A nanobody for ribosomal protein L29, round by round

The target is 50S ribosomal protein L29 from Hyphomicrobiales, possibly a single domain of it.

Target sequence, numbered sequentially: MSTSRRQMDRILDKSEMELVDQTRHPALGEIAGKDLAKLIKLLRERRDRARDIAKSQRRNVRGKGTGTAKEGAERGNKEKMSVLSQALQRANKEAARRVNAEA

Starting nanobody, numbered sequentially: QVQLQESGGGLVQPGGSLRLSCAASGLTDSIDRMGWFRQAPGKEREFVAMISIISRKTDYADSVKGRFTISRDNGKNTVYLQMDSLKPEDTAVYYCAAGDYYADDYRDPGAVASWGQGTQVTVSS

Predicted complex (target, then binder):
């Protein structure tokens, strides 16, 4: 049983999960260099998007009246940021390995 | 500006083969789905095949599974459709299509970000 996979299914949408899956071997080692650069750009875009949404949700938590706290939505986007950041680290490490191997 | 240029269409007898090519330029960073749709006279444009640039996974309409093969040279922006065992019902204009990685409904023509001009495939005795 893997709670990490189930957590990612709950945290990430389908397109994000597909990107993250490509940052594991053997898939990661098989991606051509231009396509790896594209994967990195897309992962970074989604990580930044989740960060920006979470920041906006933090500003809205202090709403007036009987306002409902959006803490659950903010936490979900922070978890998404964490998963995407870890995937980015794996992809960036692979890109750096290739540059060093060719130097 | 995204540009998609199809080639390889033509007239072929039933049971024959054709290979379509789609040369892509100006692809945006979000484009990951490359593929083919087709439109027969009097019918709506329908999904044929898709390949993901990043994952290299493929998908096919049921009507073409086992007869058509979509492919892409690794790291290149040219996509191919090998069409074998062609039937008269495969007669259509074939369109190259490009879609964004987040388009879960990539089989829907409405989800396509960019279209080619189309190439005619005619299967007739």
């Amino acid at each position: 049983m893997s709670t990490s996979r189930r957590q990612m299914d709950r945290i990430l949408d389908k397109s994000e999960m597909e990107l993250v899956d490509q940052t594991r071997h053997p898939a990661l080692g098989e991606i051509a260099g231009k396509d790896l650069a594209k994967l990195i750009k897309l992962l970074r875009e989604r990580r930044d998007r989740a960060r920006d949404i979470a920041k906006s949700q933090r500003r809205n938590v202090r709403g007036k009246g009987t306002g409902t706290a959006k803490e659950g939505a903010e936490r979900g986007n922070k978890e998404k940021m964490s998963v995407l950041s870890q995937a980015l680290q794996r992809a960036n490490k692979e890109a750096a390995r290739r540059v060093n191997a060719e130097a | 500006q995204v540009q998609l240029q199809e080639s390889g269409g033509g007239l072929v007898q039933p049971g024959g083969s054709l290979r379509l090519s789609c040369a892509a330029s100006g692809l945006t960073d979000s484009i990951d789905r490359m593929g083919w749709f087709r439109q027969a006279p009097g019918k709506e444009r329908e999904f044929v095949a898709m390949i993901s640039i990043i994952s290299r996974k493929t998908d096919y309409a049921d009507s073409v599974k086992g007869r058509f093969t979509i492919s892409r040279d690794n790291g290149k922006n040219t996509v191919y459709l090998q069409m074998d065992s062609l039937k008269p019902e495969d007669t259509a204009v074939y369109y190259c299509a490009a879609g964004d990685y987040y388009a879960d409904d990539y089989r829907d023509p409405g989800a396509v970000a960019s279209w080619g001009q189309g190439t005619q495939v005619t299967v007739s005795s």

Every structure, contact and binding outcome described here is computed from structural models; none has been measured.

1. Verdict on D29E, Y101W and Y102W, made together in the starting nanobody, the first incumbent? Prediction: Detrimental, by a wide margin, so the incumbent stays. In CDR1, D29 pairs its charge with target K41, and its backbone hydrogen-bonds to K38. E29 keeps the K41 salt bridge but loses the backbone bond and comes near target E45, a like charge. In CDR3, W101 still covers S15, L19, L42 and R46 and adds E16, but gives up Y101's hydrogen bond to R46. Position 102 stays at the edge in both versions. The repulsion near E45 may contribute, though the three substitutions can't be separated.

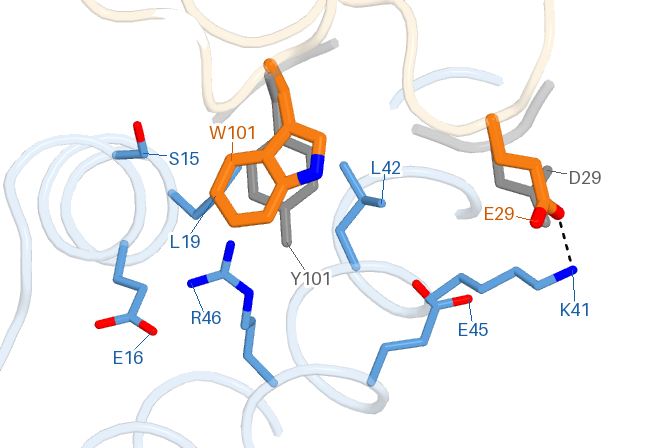
D29E and Y101W beside target residues K41, L42, E45 and R46, with old side chains gray, new ones orange and the target's residues blue. In every panel, a dashed line is a polar contact in that particular model; the discussion ignores those that don't recur across predictions.

2. Does S55N plus R56Y weaken the interaction between the binder and the target? Prediction: Yes, it weakens the interaction greatly, and the incumbent is kept. Both residues sit in CDR2. S55 lies against target Q22, while R56 forms a salt bridge with target E30. The model doesn't settle on a reliable placement for the new pair, so their contacts can't be read. A likely factor is charge: tyrosine has no positive charge to offer E30.

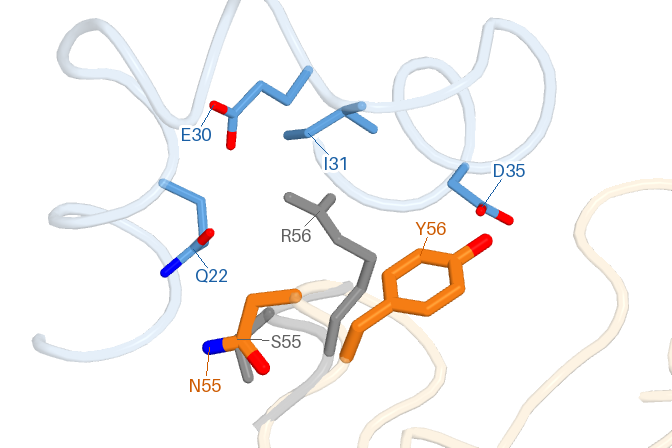
R56Y and S55N laid onto the earlier design's pose, near target residues Q22, E30, I31 and D35.

3. Classify the D29S, S30L, R33A variant as affinity-enhancing, affinity-reducing, or neutral toward the target. Prediction: Affinity-reducing, strongly so; nothing is carried forward. All three positions are in CDR1. In the incumbent, D29 bridges to target K41 and R33 to target E18, while S30 only grazes L42. The variant has no dependable modelled pose. Serine and alanine are uncharged, so both salt bridges would be expected to go, which may outweigh anything the greasier L30 could add beside L42.

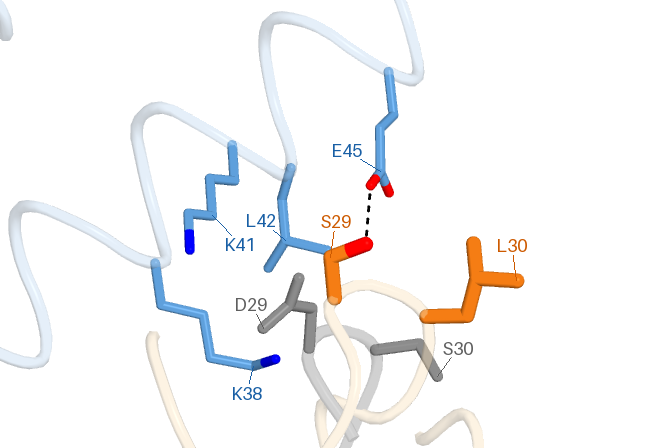
D29S and S30L near target residues K38, K41, L42 and E45.

4. Does combining R33D, I53N and Y101P improve complementarity at the interface with the target? Prediction: No, binding worsens, and by a lot, so the incumbent remains. R33 in CDR1 pairs with target E18; I53 in CDR2 has only light contact with D35 and K38; Y101 in CDR3 covers S15, L19, L42 and R46 and hydrogen-bonds to R46. The new arrangement is too uncertain to list contacts. One probable problem is D33, which would set a negative charge where a positive one had faced E18.

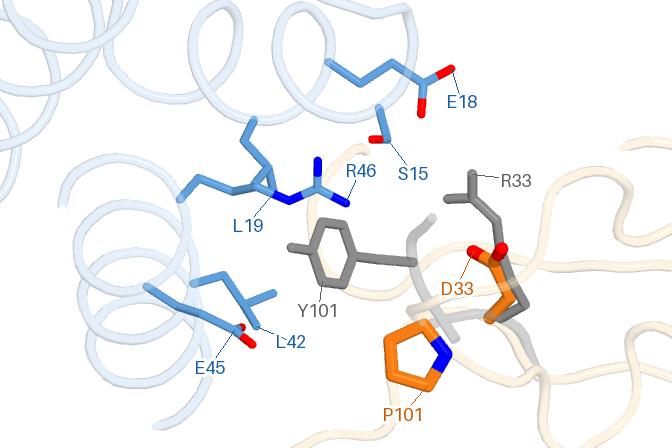
Y101P and R33D laid onto the earlier design's pose, near target residues S15, E18, L19, L42 and R46.

5. I'd welcome your opinion on whether Y101S with Y102K pushes the affinity of the binder up or down. Prediction: Down, clearly, though less drastically than a collapse; the incumbent holds. Both substitutions are in CDR3. K102 gains a salt bridge with target E45, and elsewhere T28, D32 and I54 pick up contacts with K38, L42 and D35. But S101 keeps only a backbone hydrogen bond to R46, and R33 loses its bridge to E18. Serine is probably too small to replace the broad tyrosine surface over L19 and L42.

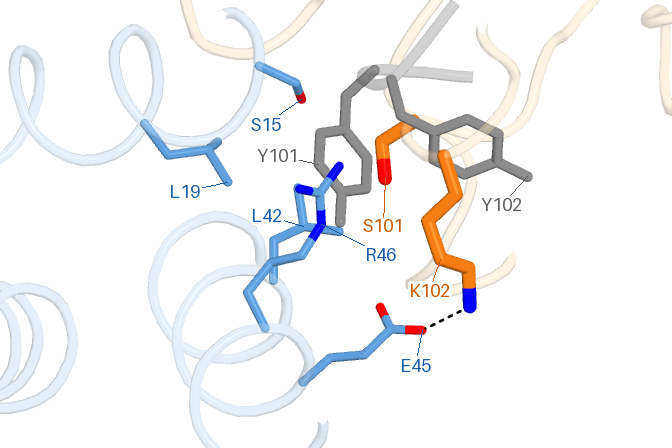
Y101S and Y102K near target residues S15, L19, L42, E45 and R46.

6. Verdict on S30G together with Y101R? Prediction: Detrimental, again by a large margin, and neither substitution is retained. S30 in CDR1 has little to lose, since it only brushes target L42. Y101 in CDR3 has much more, with its contacts across S15, L19, L42 and R46. No trustworthy pose emerges for the variant. Arginine at 101 would bring a positive charge toward target R46, also positive, which plausibly hurts; the share owed to G30 is unknown.

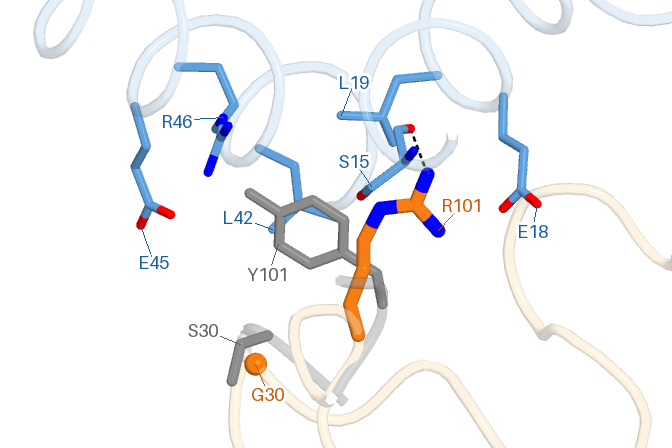
Y101R and S30G near target residues S15, L19, L42, E45 and R46.

7. Does R33F plus Y102D weaken the interaction between the binder and the target? Prediction: Yes, it weakens the interaction severely, leaving the incumbent in place. R33 in CDR1 holds a salt bridge with target E18, and Y102 in CDR3 sits loosely near S15 and R46. The model can't place the variant with confidence, so any new contacts are unknown. Phenylalanine can't form a salt bridge, and that lost pairing with E18 may be part of the cost.

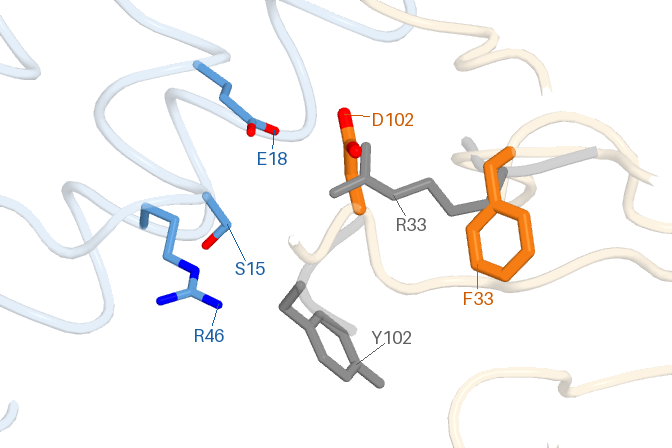
Y102D and R33F laid onto the earlier design's pose, near target residues S15, E18 and R46.

8. Classify the S30H, G110S variant as affinity-enhancing, affinity-reducing, or neutral toward the target. Prediction: Affinity-enhancing, and both substitutions enter the new incumbent. In CDR1, S30 had only slight contact with target L42; H30 now lies against target E45 and hydrogen-bonds to it. D29 loses its backbone bond to K38. At position 110 in CDR3, neither glycine nor serine holds a steady target contact. The larger, polar histidine likely helps by engaging E45, although the two substitutions were not tested apart.

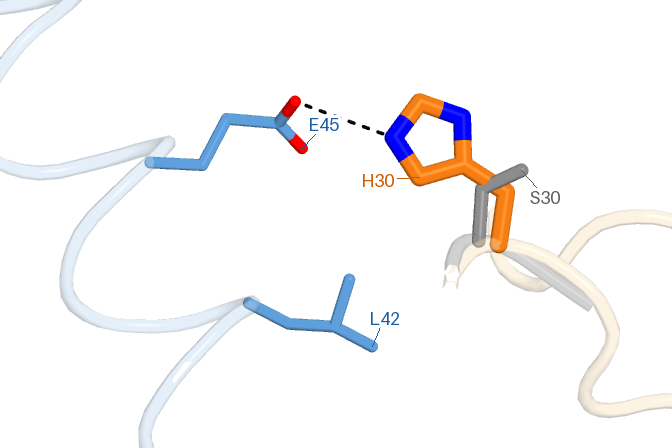
S30H near target residues L42 and E45.

9. Does the D29Y, I53T, I54G combination improve complementarity at the interface with the target? Prediction: No, binding worsens sharply, and the incumbent keeps its place. D29 in CDR1 bridges to target K41. In CDR2, I53 touches D35 and K38 lightly, while I54 covers Q22, K38 and L39. The variant's pose is unreliable, so the damage can't be traced contact by contact. Glycine has no side chain to cover greasy L39, which is a reasonable suspect among the three.

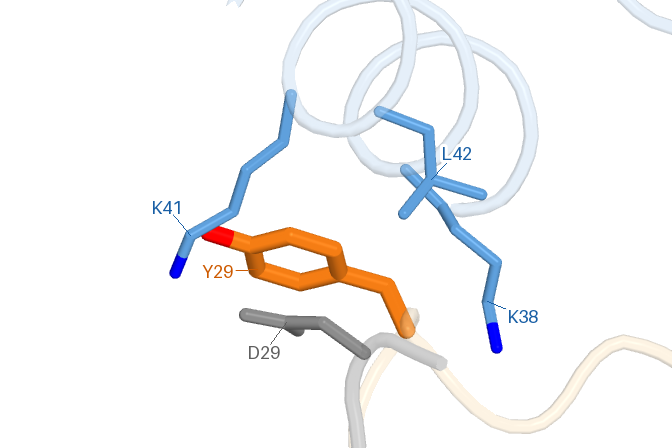
D29Y laid onto the earlier design's pose, near target residues K38, K41 and L42.

10. I'd welcome your opinion on whether T28W with D29W pushes the affinity of the binder up or down. Prediction: Down, and far down, so the incumbent stands. Yet these CDR1 tryptophans look busy: the backbones of both W28 and W29 hydrogen-bond to target K38, W29 lies against K41, L42 and E45, and Y102 gains contacts with E45 and R46. On the other side, D29's salt bridge with K41 and H30's hydrogen bond to E45 disappear. Losing the charge pairing may matter, but the contacts alone don't account for so large a drop.

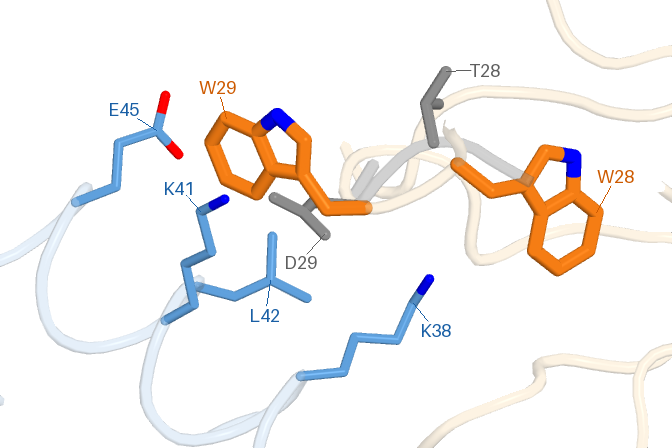
D29W and T28W near target residues K38, K41, L42 and E45.

11. Verdict on H30S and R56G as a pair? Prediction: Detrimental, strongly; the incumbent is unchanged. H30 in CDR1 contacts and hydrogen-bonds to target E45, and R56 in CDR2 bridges to target E30. With both replaced, the model gives no pose worth interpreting. Glycine at 56 cannot supply the positive charge that E30 had opposite it, a probable reason for the loss, but the share due to H30S stays open.

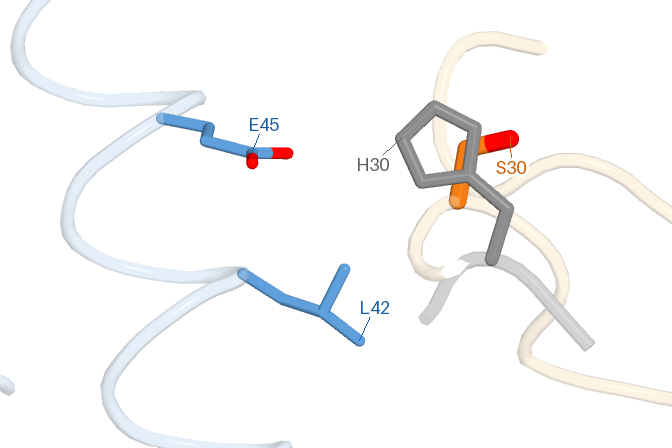
H30S near target residues L42 and E45.

12. Does H30G with R56Y and Y102N weaken the interaction between the binder and the target? Prediction: Yes, it weakens the interaction heavily, and the incumbent carries on. H30 in CDR1 engages target E45, R56 in CDR2 pairs with target E30, and Y102 in CDR3 is only a light neighbor of S15 and R46. The variant's contacts can't be modelled reliably. Glycine and tyrosine both lack the groups that served those two acids, so weaker engagement of E45 and E30 is a fair inference.

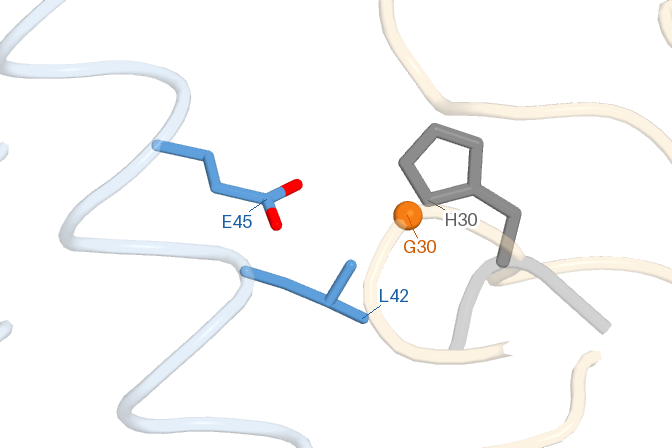
H30G near target residues L42 and E45.

13. Classify the D32N, D104M variant as affinity-enhancing, affinity-reducing, or neutral toward the target. Prediction: Affinity-enhancing, and both substitutions join the incumbent. Neither aspartate had a steady target contact. Now N32 in CDR1 hydrogen-bonds to target E18, and M104 in CDR3 lies against target S15. S52 and S55 also gain hydrogen bonds to E18, and I54 reaches L19. The price is R33's salt bridge with E18, G75's backbone bond to K34 and Y101's hydrogen bond to R46. Removing the negative charge at 32 probably suits nearby E18; the separate contributions are unresolved.

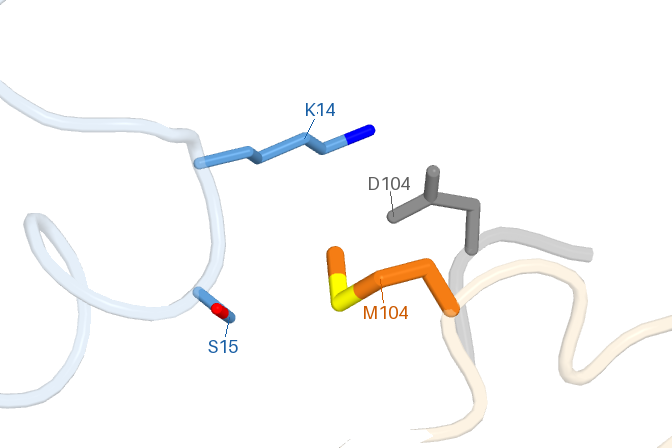
D104M near target residues K14 and S15.

14. Does H30S with G99I and M104E improve complementarity at the interface with the target? Prediction: No, binding worsens substantially, and none of the three is adopted. S30 in CDR1 slips back to a faint touch on target L42, losing E45. In CDR3, E104 drops M104's contact with S15, while position 99 has no steady partner before or after. Y101 loses its hydrogen bonds to S15, and I54 loses L19. R33 regains its bridge to E18 and G75 a backbone bond to D35, but these don't compensate. Serine's smaller size may explain the lost reach to E45.

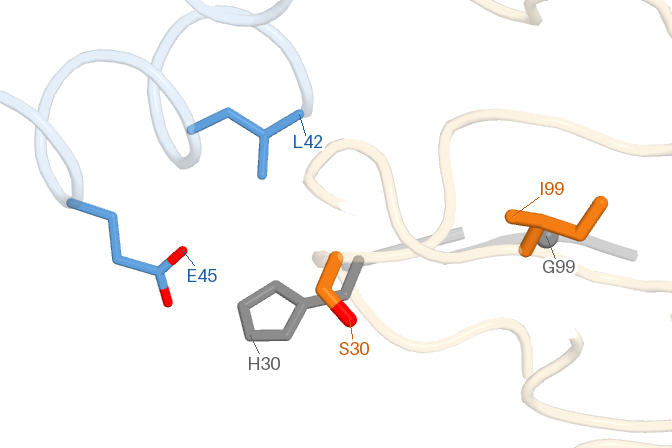
H30S and G99I near target residues L42 and E45.

15. I'd welcome your opinion on whether D29L plus Y101I pushes the affinity of the binder up or down. Prediction: Neither direction, it seems; with no gain, the incumbent stays. In CDR1, L29 gives up the salt bridge with target K41 but contacts K38, K41 and L42 and gains a backbone hydrogen bond to K38. In CDR3, I101 keeps S15 and L19 while losing E16, L42 and R46. Y102 gains contact with S15 as M104 loses it. The greasy leucine beside L42 may offset the smaller side chain at 101, but a pair can't prove that.

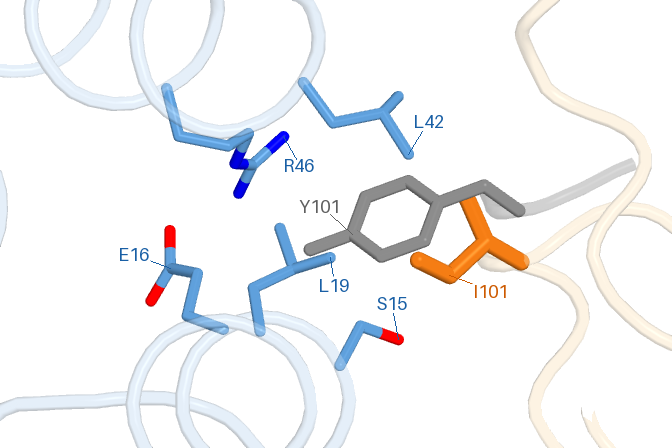
Y101I near target residues S15, E16, L19, L42 and R46.

16. Verdict on N32S, I54V and Y101H together? Prediction: Detrimental, by a wide gap, and the incumbent survives intact. S32 in CDR1 loses N32's hydrogen bond to target E18. V54 in CDR2 keeps K38 but drops L19, Q22 and L39. H101 in CDR3 still covers S15, L19, L42 and R46 and hydrogen-bonds to R46, but no longer to S15 or E16. M104 also leaves S15. Valine is smaller than isoleucine, which likely contributes to the thinner contact around 54.

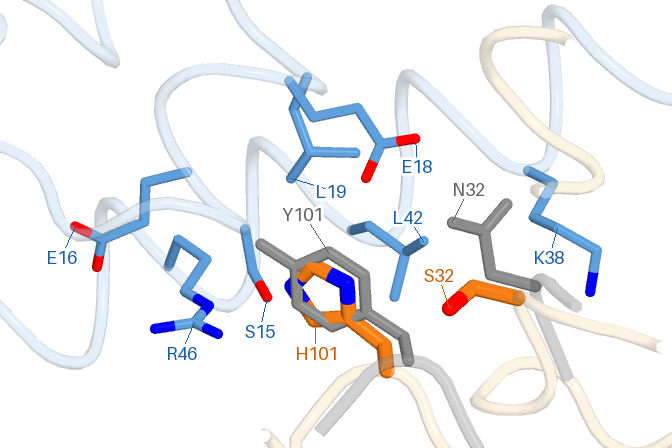
Y101H and N32S near target residues S15, E16, E18, L19, L42 and R46.

17. Does N32L plus M104E weaken the interaction between the binder and the target? Prediction: Yes, it weakens the interaction markedly, so the incumbent is retained. L32 in CDR1 gains contact with target L42 but loses the hydrogen bond to E18. In CDR3, E104 gives up S15 and sits near target D13, another acid. H30 loses its contact with E45, I54 its contact with L19, and Y101 its hydrogen bond to S15. R33 recovers its bridge to E18, without rescuing the prediction. Repulsion between E104 and D13 is a likely contributor.

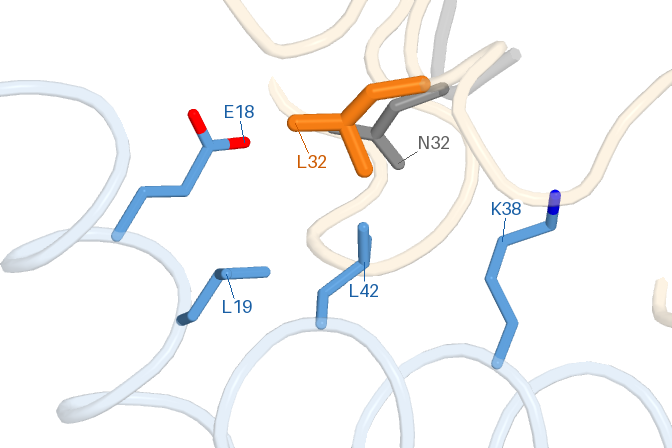
N32L near target residues E18, L19, K38 and L42.

18. Classify the I54F, S55N variant as affinity-enhancing, affinity-reducing, or neutral toward the target. Prediction: Affinity-reducing, by a large amount; the incumbent remains. In CDR2, I54 nestles among target L19, Q22, K38 and L39, and S55 contacts E18 and Q22 and hydrogen-bonds to E18. The new pair has no reliable modelled placement. Both replacements are bulkier, so crowding is possible, but without a pose that stays a guess.

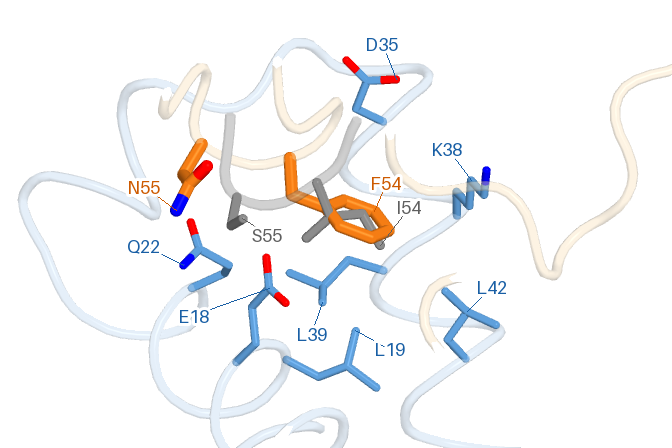
I54F and S55N near target residues E18, L19, Q22, K38 and L39.

19. Does S52E with I53F and Y102R improve complementarity at the interface with the target? Prediction: Yes, binding improves, and all three become part of the incumbent. The contacts make this surprising. In CDR2, E52 replaces a hydrogen bond to target E18 with a nearby like charge, and F53 has only light contact with D35 and K38. In CDR3, R102 sits near target R46, also positive, where Y102 had contacted R46 and hydrogen-bonded to E45. T28, I54 and S55 each lose a contact too. Nothing listed explains the gain, and no single substitution can claim it.

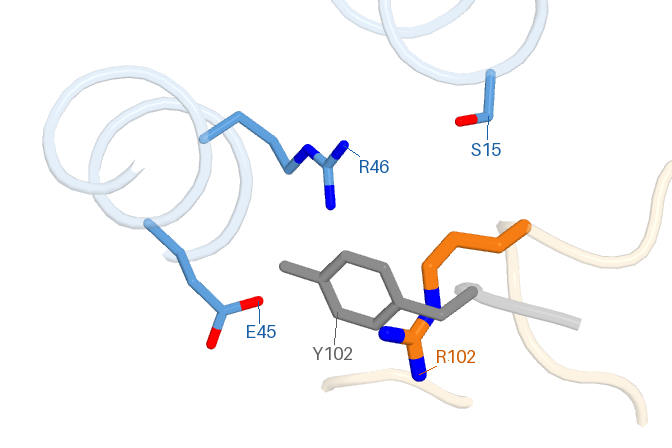
Y102R near target residues S15, E45 and R46.

The overall best is the round 19 design, predicted to bind far better than the starting nanobody. It carries S30H, D32N, S52E, I53F, Y102R, D104M and G110S.

Final nanobody: QVQLQESGGGLVQPGGSLRLSCAASGLTDHINRMGWFRQAPGKEREFVAMIEFISRKTDYADSVKGRFTISRDNGKNTVYLQMDSLKPEDTAVYYCAAGDYRAMDYRDPSAVASWGQGTQVTVSS

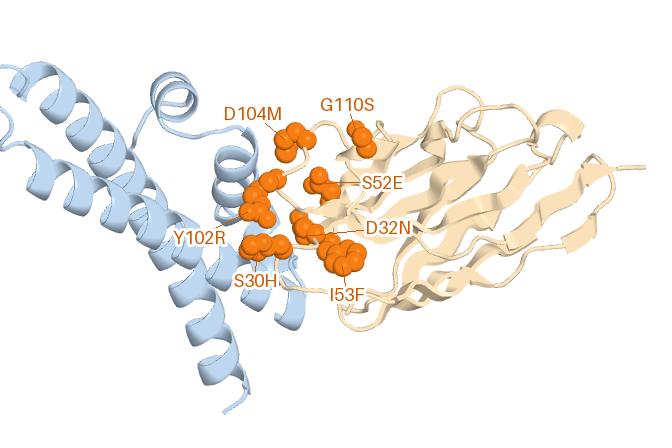
The whole final complex, with the target pale blue, the binder pale orange, and the side chains that differ from the start shown as orange spheres.

What this target wants from a binder

The predictions favor a binder that matches a mixed surface: greasy patches at target L19, L39 and L42, ringed by acids (E18, E30, E45) and bases (K38, K41, R46).

In CDR2, keep R56 opposite E30. Tyrosine and glycine there both appear only in strongly losing combinations, as expected if a positive charge is needed. Keep I54 over Q22, K38 and L39, since glycine, valine and phenylalanine all come with large losses. Keep a small residue at 55; asparagine loses in both its rounds. Each of these changes had companions, so the evidence is consistent rather than conclusive.

In CDR1, histidine at 30 is favored for engaging E45, and returning to serine or glycine goes badly in company. Asparagine at 32 is favored over serine or leucine. D29 pairs well with K41, yet leucine proves tolerable alongside Y101I, so the charge isn't strictly required. R33 is less clear: its replacements lose, but its bridge to E18 is absent from the best design and returns in two poor ones.

In CDR3, position 101 wants a side chain that covers S15 and L19. Tyrosine is the safe choice, and isoleucine holds level when paired with D29L. Serine, proline, arginine and histidine all sit in losing sets, and so does tryptophan, so bulk alone is no guarantee. At 104, prefer methionine and avoid acids, given D13 and E18 nearby. Arginine at 102, like glutamate at 52 and phenylalanine at 53, belongs to a favored trio whose benefit remains unexplained, so test those three singly before turning them into a rule.